The target is an IclR family transcriptional regulator from Streptomyces griseoruber, and the sequence used may represent a single domain of the protein. Its binding site consists of an exposed strand and the neighbouring loops, with a short helix to one side.

Target sequence: MTQDDLRERARPVLEELGRRTDENIHLSVPDGESLVLIDKVPSTRPVQTVAQVGERVPMILTASGWAYLSRLPVSERTPRIPPVVDLATGARLTRKEVLAELEAVAGRGFAVNPGRWRPDVSAVGSAISDRQGQPVAALSISLPSYRLTGDLHEPYGQLVMEATERISAELARR

The starting design was a 63-residue minibinder: MERLVKIIDSDTGKVLSELLDARVDFHSGPYIRVDGLRFPKTKEFKIKIDEETNTITLIVKER

The predicted pose of the binder on its target:
Amino acid sequence: MTQDDLRERARPVLEELGRRTDENIHLSVPDGESLVLIDKVPSTRPVQTVAQVGERVPMILTASGWAYLSRLPVSERTPRIPPVVDLATGARLTRKEVLAELEAVAGRGFAVNPGRWRPDVSAVGSAISDRQGQPVAALSISLPSYRLTGDLHEPYGQLVMEATERISAELARR
Amino acid sequence: MERLVKIIDSDTGKVLSELLDARVDFHSGPYIRVDGLRFPKTKEFKIKIDEETNTITLIVKER
């Protein structure tokens, strides 16, 4: 599976999700302790989040990252989490607290990032799996924090999960 | 003195966000960048600077 093949198969799904939300849609793949943005569909709105293809973002502070980590076996999650995670909000999470949240993410199927890395940027994300059920990528709806009201967590979560399920099914066909 | 960046909806006058110590970059081509957001340099976008309060107000049209 190449990045070009993933990007090509995912693109129609990204575009549909963009039409339904009119927010930035990001497709990312893991590389070490980061995710690398490999494709995006920009919002038509004047105010948008900033991201460029090729940009690296931390797994431990992003919705895409938490969605990806939640699909790993528990034994593989722990070494990727620092003992203390400092949030942009000024709050701190312990490794134990992050692991507990990743279990919740695994259970519901999506992650919400309410400004943990950059306070003004929020996101809702879910993981893409290959034929073997291994997480290989993540998809997110990225938007200014002031546009992510609490009532959007569940609807956007369902939309991004539907999108990643469609992409995962597409990957399984070949 | 800490810098405050306020984002105000031009249609409603509502304060959409307040960002403390946000980094503002005026040199991003057709955009102004404030931390993780970008704002287009259009006629509808307005900037007010109040040096007494160290506040930058961005007045934006959402749609």

All structures and outcomes here were predicted by a model, and none has been tested experimentally.

At the start, the binder's fourth strand and the loop before it ran alongside target residues Pro46 to Val50, paired through backbone hydrogen bonds. Its second strand and C-terminal tail met the target helix at Tyr146. A script chose the edits, applying each set to the current lead, meaning the best design up to that point.

## Trial 1: position 37

For Leu37Met, the predicted verdict on binding was strongly unfavorable. Binder Leu37, on strand 4, had rested against target Thr49, Asp120 and Pro144, whereas the methionine variant could not be placed reliably on the target. Both residues are hydrophobic, so the site may need the compact, branched shape of leucine.

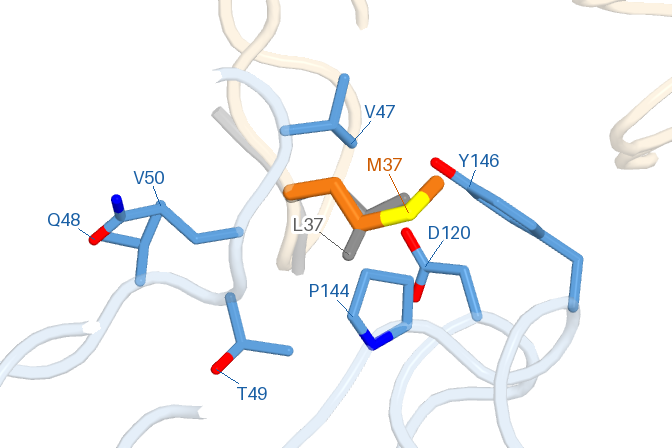
Leu37Met near target Thr49, Asp120 and Pro144, with the old side chain in gray, the new one in orange and target residues in blue. These views use one predicted model apiece and draw its polar contacts as dashes; the text counts only contacts that most of the models share.

## Trial 2: positions 37, 61 and 62

Against the target, the Leu37Ser/Lys61Glu/Glu62Arg variant was predicted to perform far worse than the current lead. No dependable binding arrangement emerged. Serine removed most of the hydrophobic bulk at position 37. In the tail, Lys61 had only grazed target Pro46, but Glu62 had hydrogen-bonded to target Tyr146 and formed a salt bridge with Arg147, which an arginine would be expected to repel. The separate effects could not be untangled.

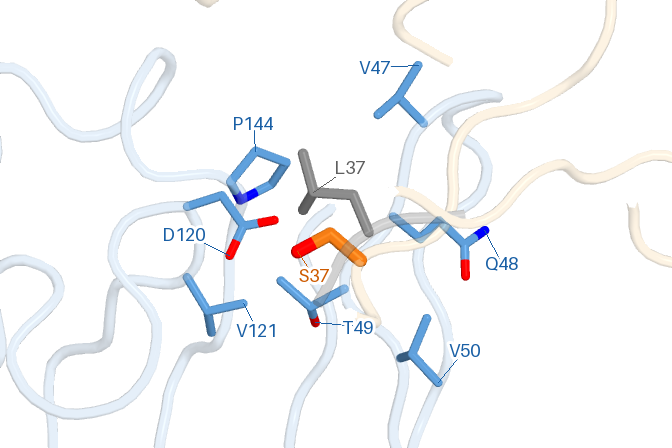
Leu37Ser, with the variant laid onto the earlier design's pose, near target Thr49, Asp120 and Pro144.

## Trial 3: position 17

Ser17Ala amounted to a downgrade in predicted binding. Binder Ser17, on strand 2, had lain against target Tyr146, and with alanine the binding position became uncertain. The edit removes only a hydroxyl group, suggesting that this group mattered, although it had made no identified hydrogen bond to the target.

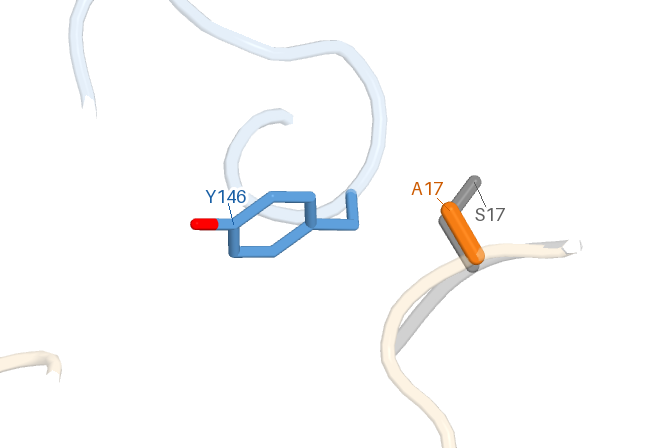
Ser17Ala beside target Tyr146.

## Trial 4: position 40

The model estimated that Pro40Leu greatly boosted binding, and the variant became the current lead. Binder Pro40, on strand 4, had simply touched target Pro46. Leucine kept that contact and added a backbone hydrogen bond to the same residue, while binder Thr42 also settled against it. Proline has no backbone NH to donate and fits poorly in strands, so replacing it probably let the pairing extend.

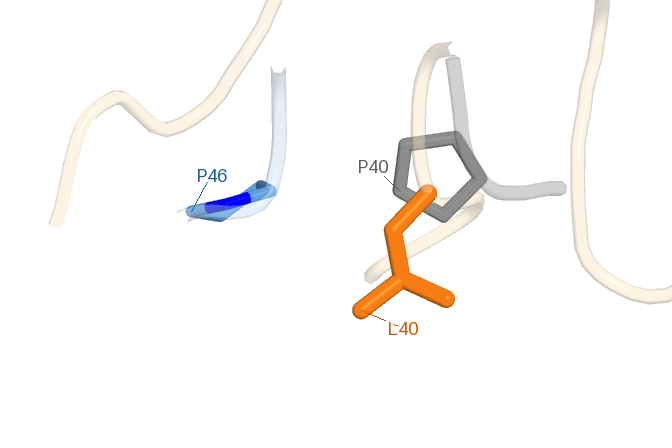
Pro40Leu beside target Pro46.

## Trial 5: positions 16, 40 and 62

Compared with the current lead, Leu16Phe/Leu40His/Glu62His gave a sharply negative computed outcome for binding. The model found no convincing complex. Binder Leu16, on strand 2, had leaned on target Tyr146, Leu40 had paired with Pro46, and Glu62 had engaged Tyr146 and Arg147. Phenylalanine added bulk, while the histidines replaced a hydrophobic side chain and a negative charge. Any of these could have contributed.

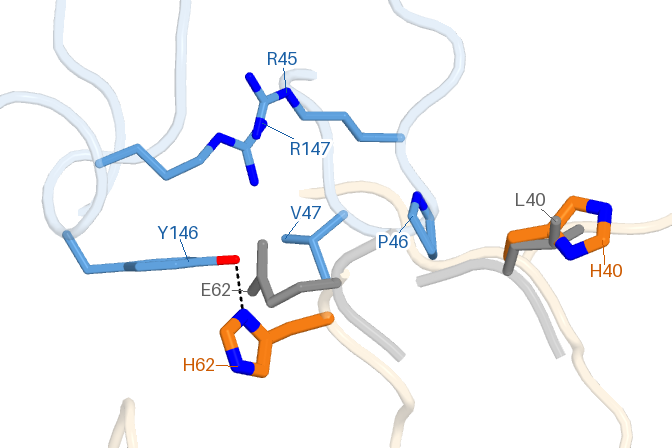
Glu62His and Leu40His near target Pro46, Tyr146 and Arg147.

## Trial 6: positions 35, 36 and 62

With Asp35Asn/Gly36His/Glu62Asp, the binder was predicted to bind the target more readily, and all three edits joined Leu40 in the current lead. In the loop before strand 4, Asp35 had sat close to the like charge of target Asp120, which neutral asparagine only brushed. His36 kept glycine's backbone hydrogen bonds to target Val50 and Asp120. It also hydrogen-bonded to Arg118 and Asp120 and nestled against both, as well as Val121. Asp62, though shorter than glutamate, preserved the interactions with Tyr146 and Arg147.

Elsewhere, binder Lys61 reached target Pro46, Leu19 left Asp120, and Arg33 no longer lay close to the like-charged Arg118. Reduced repulsion and the histidine's new contacts both plausibly helped, but no edit could be credited alone.

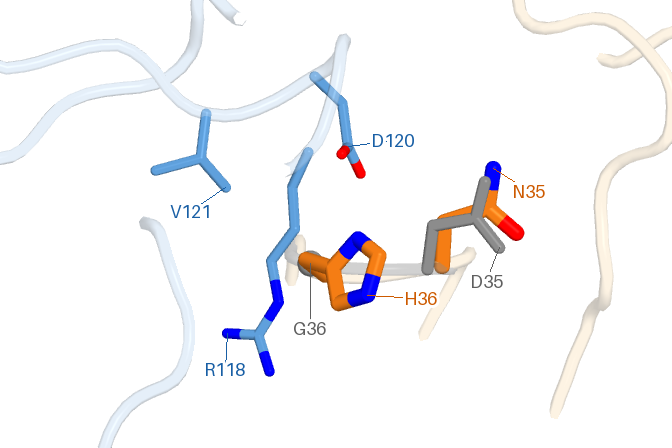
Gly36His and Asp35Asn near target Arg118, Asp120 and Val121.

## Trial 7: position 58

For Leu58Tyr, the modelled effect on binding was strongly unfavorable. Neither side chain at this strand 6 position made lasting contact with the target, yet binder Ser17 lost its contact with target Tyr146. The larger ring may have disturbed the binder's own packing and shifted strand 2.

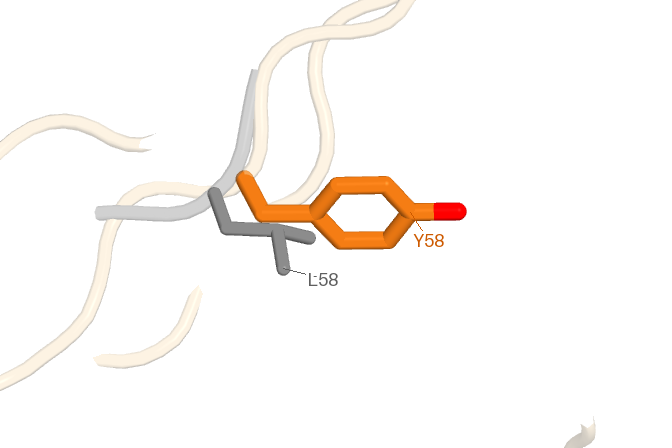
Leu58Tyr, with no target residue close enough to be drawn.

## Trial 8: positions 34, 35 and 38

The Val34Pro/Asn35Ser/Arg38Leu variant fared far worse than the current lead in the prediction. Its placement on the target was unresolved. Binder Val34, on strand 3, and loop residue Asn35 had only skimmed target Asp120. Arg38, on strand 4, had formed backbone and side-chain hydrogen bonds with target Gln48 and lain across Gln48 and Val50. Leucine cannot make the side-chain bond, and proline may have distorted the approach to the loop, but neither explanation was tested alone.

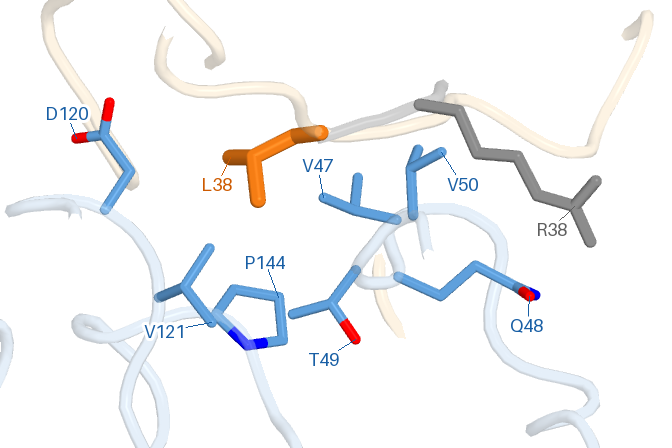
Arg38Leu near target Gln48, Thr49 and Val50.

## Trial 9: positions 33, 47 and 59

Arg33Gln/Ile47Val/Ile59Val was roughly neutral for predicted binding and was not retained. On binder strand 3, glutamine touched target Val50 as arginine had. Binder positions 47 and 59, on strands 5 and 6, stayed clear of the target. The contact between binder Lys61 and target Pro46 disappeared at no evident cost.

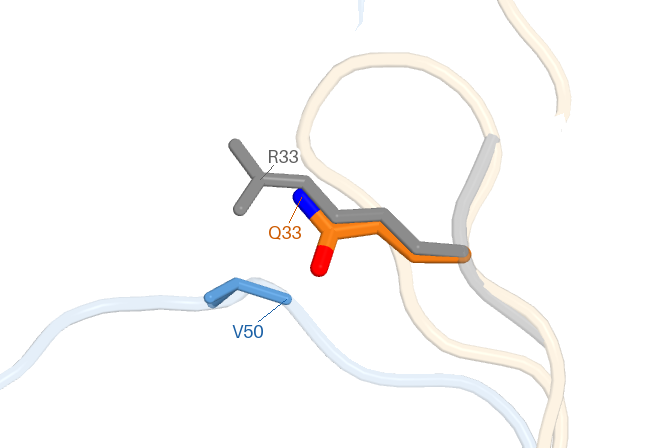
Arg33Gln beside target Val50.

## Trial 10: position 33

The model estimated that Arg33Gln alone left binding essentially unchanged, so the current lead stood. Gln33 again met target Val50, suggesting that this contact needed no positive charge. Binder Arg38 stopped packing against target Gln48 but kept its hydrogen bonds.

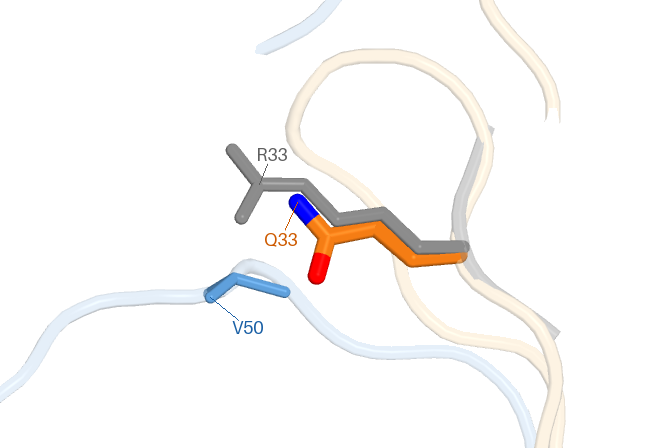
Arg33Gln as a single edit, next to target Val50.

## Trial 11: position 59

For Ile59Val, the computed binding outcome was flat relative to the current lead, which was kept. Neither residue at this binder position engaged the target. Valine retains the beta-branching that suits a strand, which probably made the trim easy to absorb.

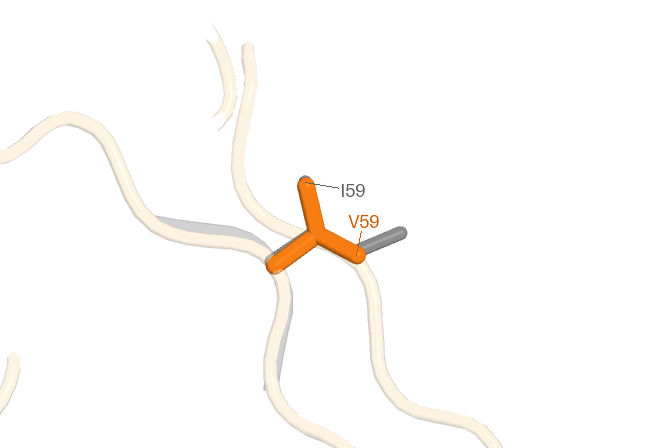
Ile59Val, with no target residue near enough to show.

## Trial 12: position 42

With Thr42Ser, the binder was expected to bind about as before, and the edit was not adopted. Thr42, in the loop after strand 4, had touched target Pro46. Serine, a methyl group smaller, lost that contact, and so did binder Lys61. These peripheral contacts apparently contributed little.

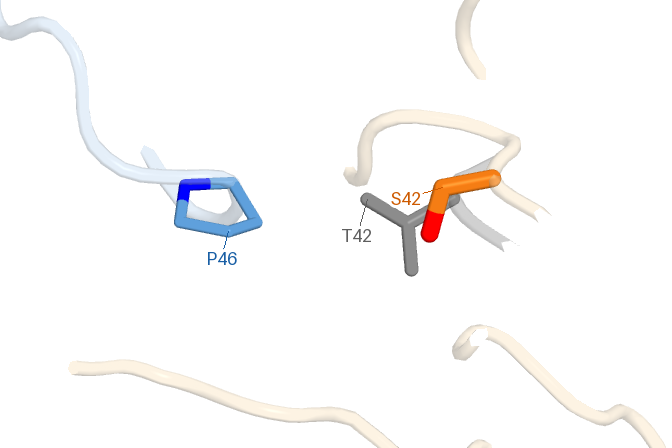
Thr42Ser near target Pro46.

## Trial 13: position 49

For Ile49Val, the predicted verdict on binding was neutral, leaving the current lead in place. This residue on binder strand 5 had no stable contact with the target before or after, and the fold seemed to tolerate a slightly smaller hydrophobic side chain.

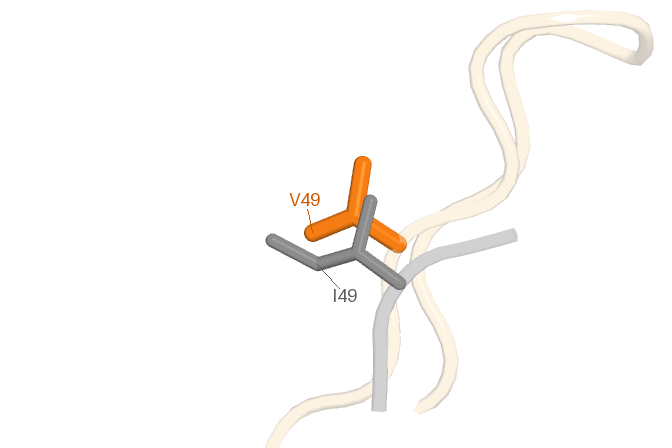
Ile49Val, with no target residue within drawing range.

## Trial 14: positions 47, 57 and 58

Against the target, Ile47Val/Thr57Ile/Leu58Tyr was modelled to perform worse than the current lead. None of these positions, on binder strands 5 and 6, held a contact with the target in either design. Even so, binder Ser17 parted from target Tyr146, and Thr42 from Pro46. Leu58Tyr was the likeliest cause, since on its own it had also cost the Ser17 contact, though the contacts did not explain why the setback was milder here.

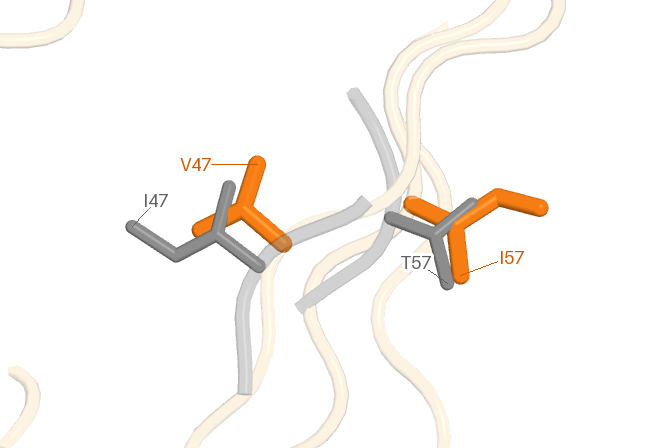
Ile47Val and Thr57Ile, with no target residue close enough to appear.

## Trial 15: position 36

His36Thr was a large downgrade in predicted binding. Threonine in this binder loop kept the backbone pairing with target Val50 and still touched Arg118. However, the hydrogen bonds to Arg118 and Asp120 vanished, along with the packing against Asp120 and Val121. Binder Leu19 returned to Asp120, and Lys61 left Pro46. This single edit supported a real role for histidine, whose ring can donate and accept hydrogen bonds and reaches farther than threonine.

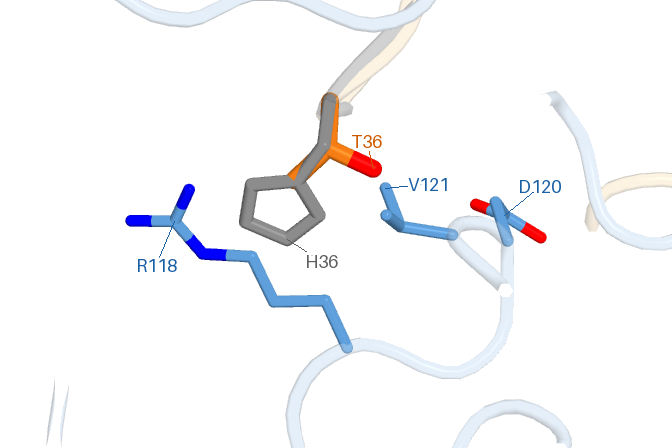
His36Thr near target Arg118, Asp120 and Val121.

## Trial 16: positions 37, 39 and 63

The model estimated that Leu37Phe/Phe39Tyr/Arg63Phe severely diminished binding. Binder Phe37 kept leucine's partners and also reached target Val47, Gln48, Val121 and Leu143. Tyr39, on strand 4, stayed against Val47. At the C-terminus, where arginine had been only loosely near target Arg45 and Pro46, Phe63 made a backbone hydrogen bond to the former and rested on the latter.

Meanwhile, binder His36 lost its hydrogen bonds to target Asp120, and Ser17 lost Tyr146. The ring at position 37 may have crowded its neighbour, though it was not tested alone. Added contacts did not guarantee a better fit.

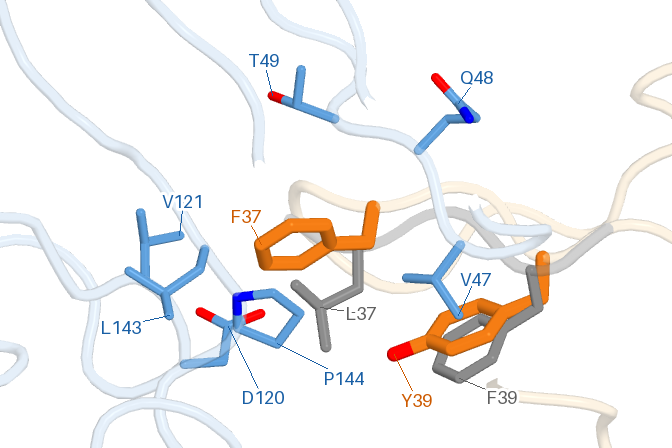
Leu37Phe and Phe39Tyr near target Val47, Thr49, Asp120, Val121 and Pro144.

## Trial 17: position 39

Relative to the current lead, the computed outcome of Phe39Leu was negative for binding. Binder Phe39 had covered target Val47, whereas leucine touched Pro46 instead. Binder Leu37 picked up Val47, Leu40 shifted its packing from Pro46 to Gln48, and Lys43 hydrogen-bonded to the backbone of target Thr44. Binder His36 lost Val121, and Thr42 lost Pro46. The phenyl ring may therefore have helped hold the whole strand in position.

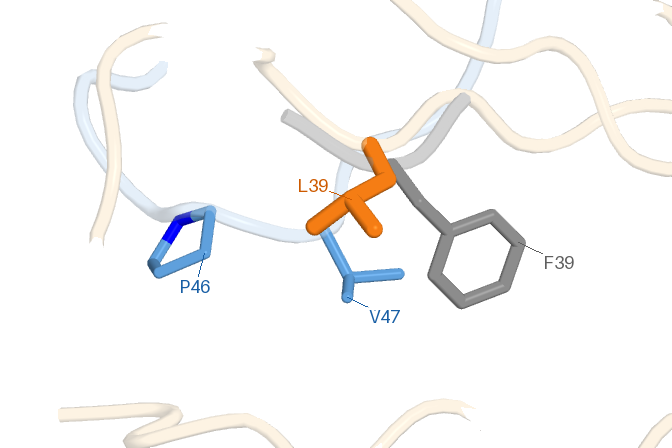
Phe39Leu beside target Pro46 and Val47.

## What the predictions favor

The best design overall came from trial 6 and carried Asp35Asn/Gly36His/Pro40Leu/Glu62Asp. It was predicted to bind far better than the starting design, with a confidently modelled interface.

Final sequence: MERLVKIIDSDTGKVLSELLDARVDFHSGPYIRVNHLRFLKTKEFKIKIDEETNTITLIVKDR

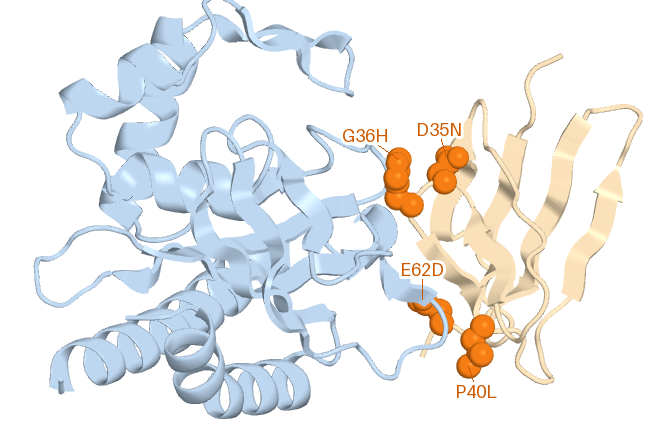
The whole final complex, with the target in pale blue, the binder in pale orange and side chains that differ from the start as orange spheres.

The predictions favor a binder whose backbone pairs with target Pro46, Gln48 and Val50, with binder positions 36 to 40 carrying the interface. They favor histidine at 36 for target Arg118 and Asp120, and leucine at 37 against Thr49, Asp120 and Pro144. Arginine at 38 offers a hydrogen bond to Gln48, phenylalanine at 39 covers Val47 alongside binder Val60, and leucine at 40 extends the pairing.

At the target helix, the preferred design keeps binder Leu16 and Ser17 against Tyr146 and an acidic residue at 62 facing Arg147. It also has a neutral residue at 35, near target Asp120. The evidence for positions 16, 35, 38 and 62 came only from combined edits, and position 60 was never varied.

Conservative changes at binder positions 33, 42, 47, 49 and 59 appeared tolerable. The predictions argue against proline at 40, threonine at 36, leucine at 39, alanine at 17, changes to the size or shape of Leu37, and tyrosine at 58, even though that position lies outside the interface.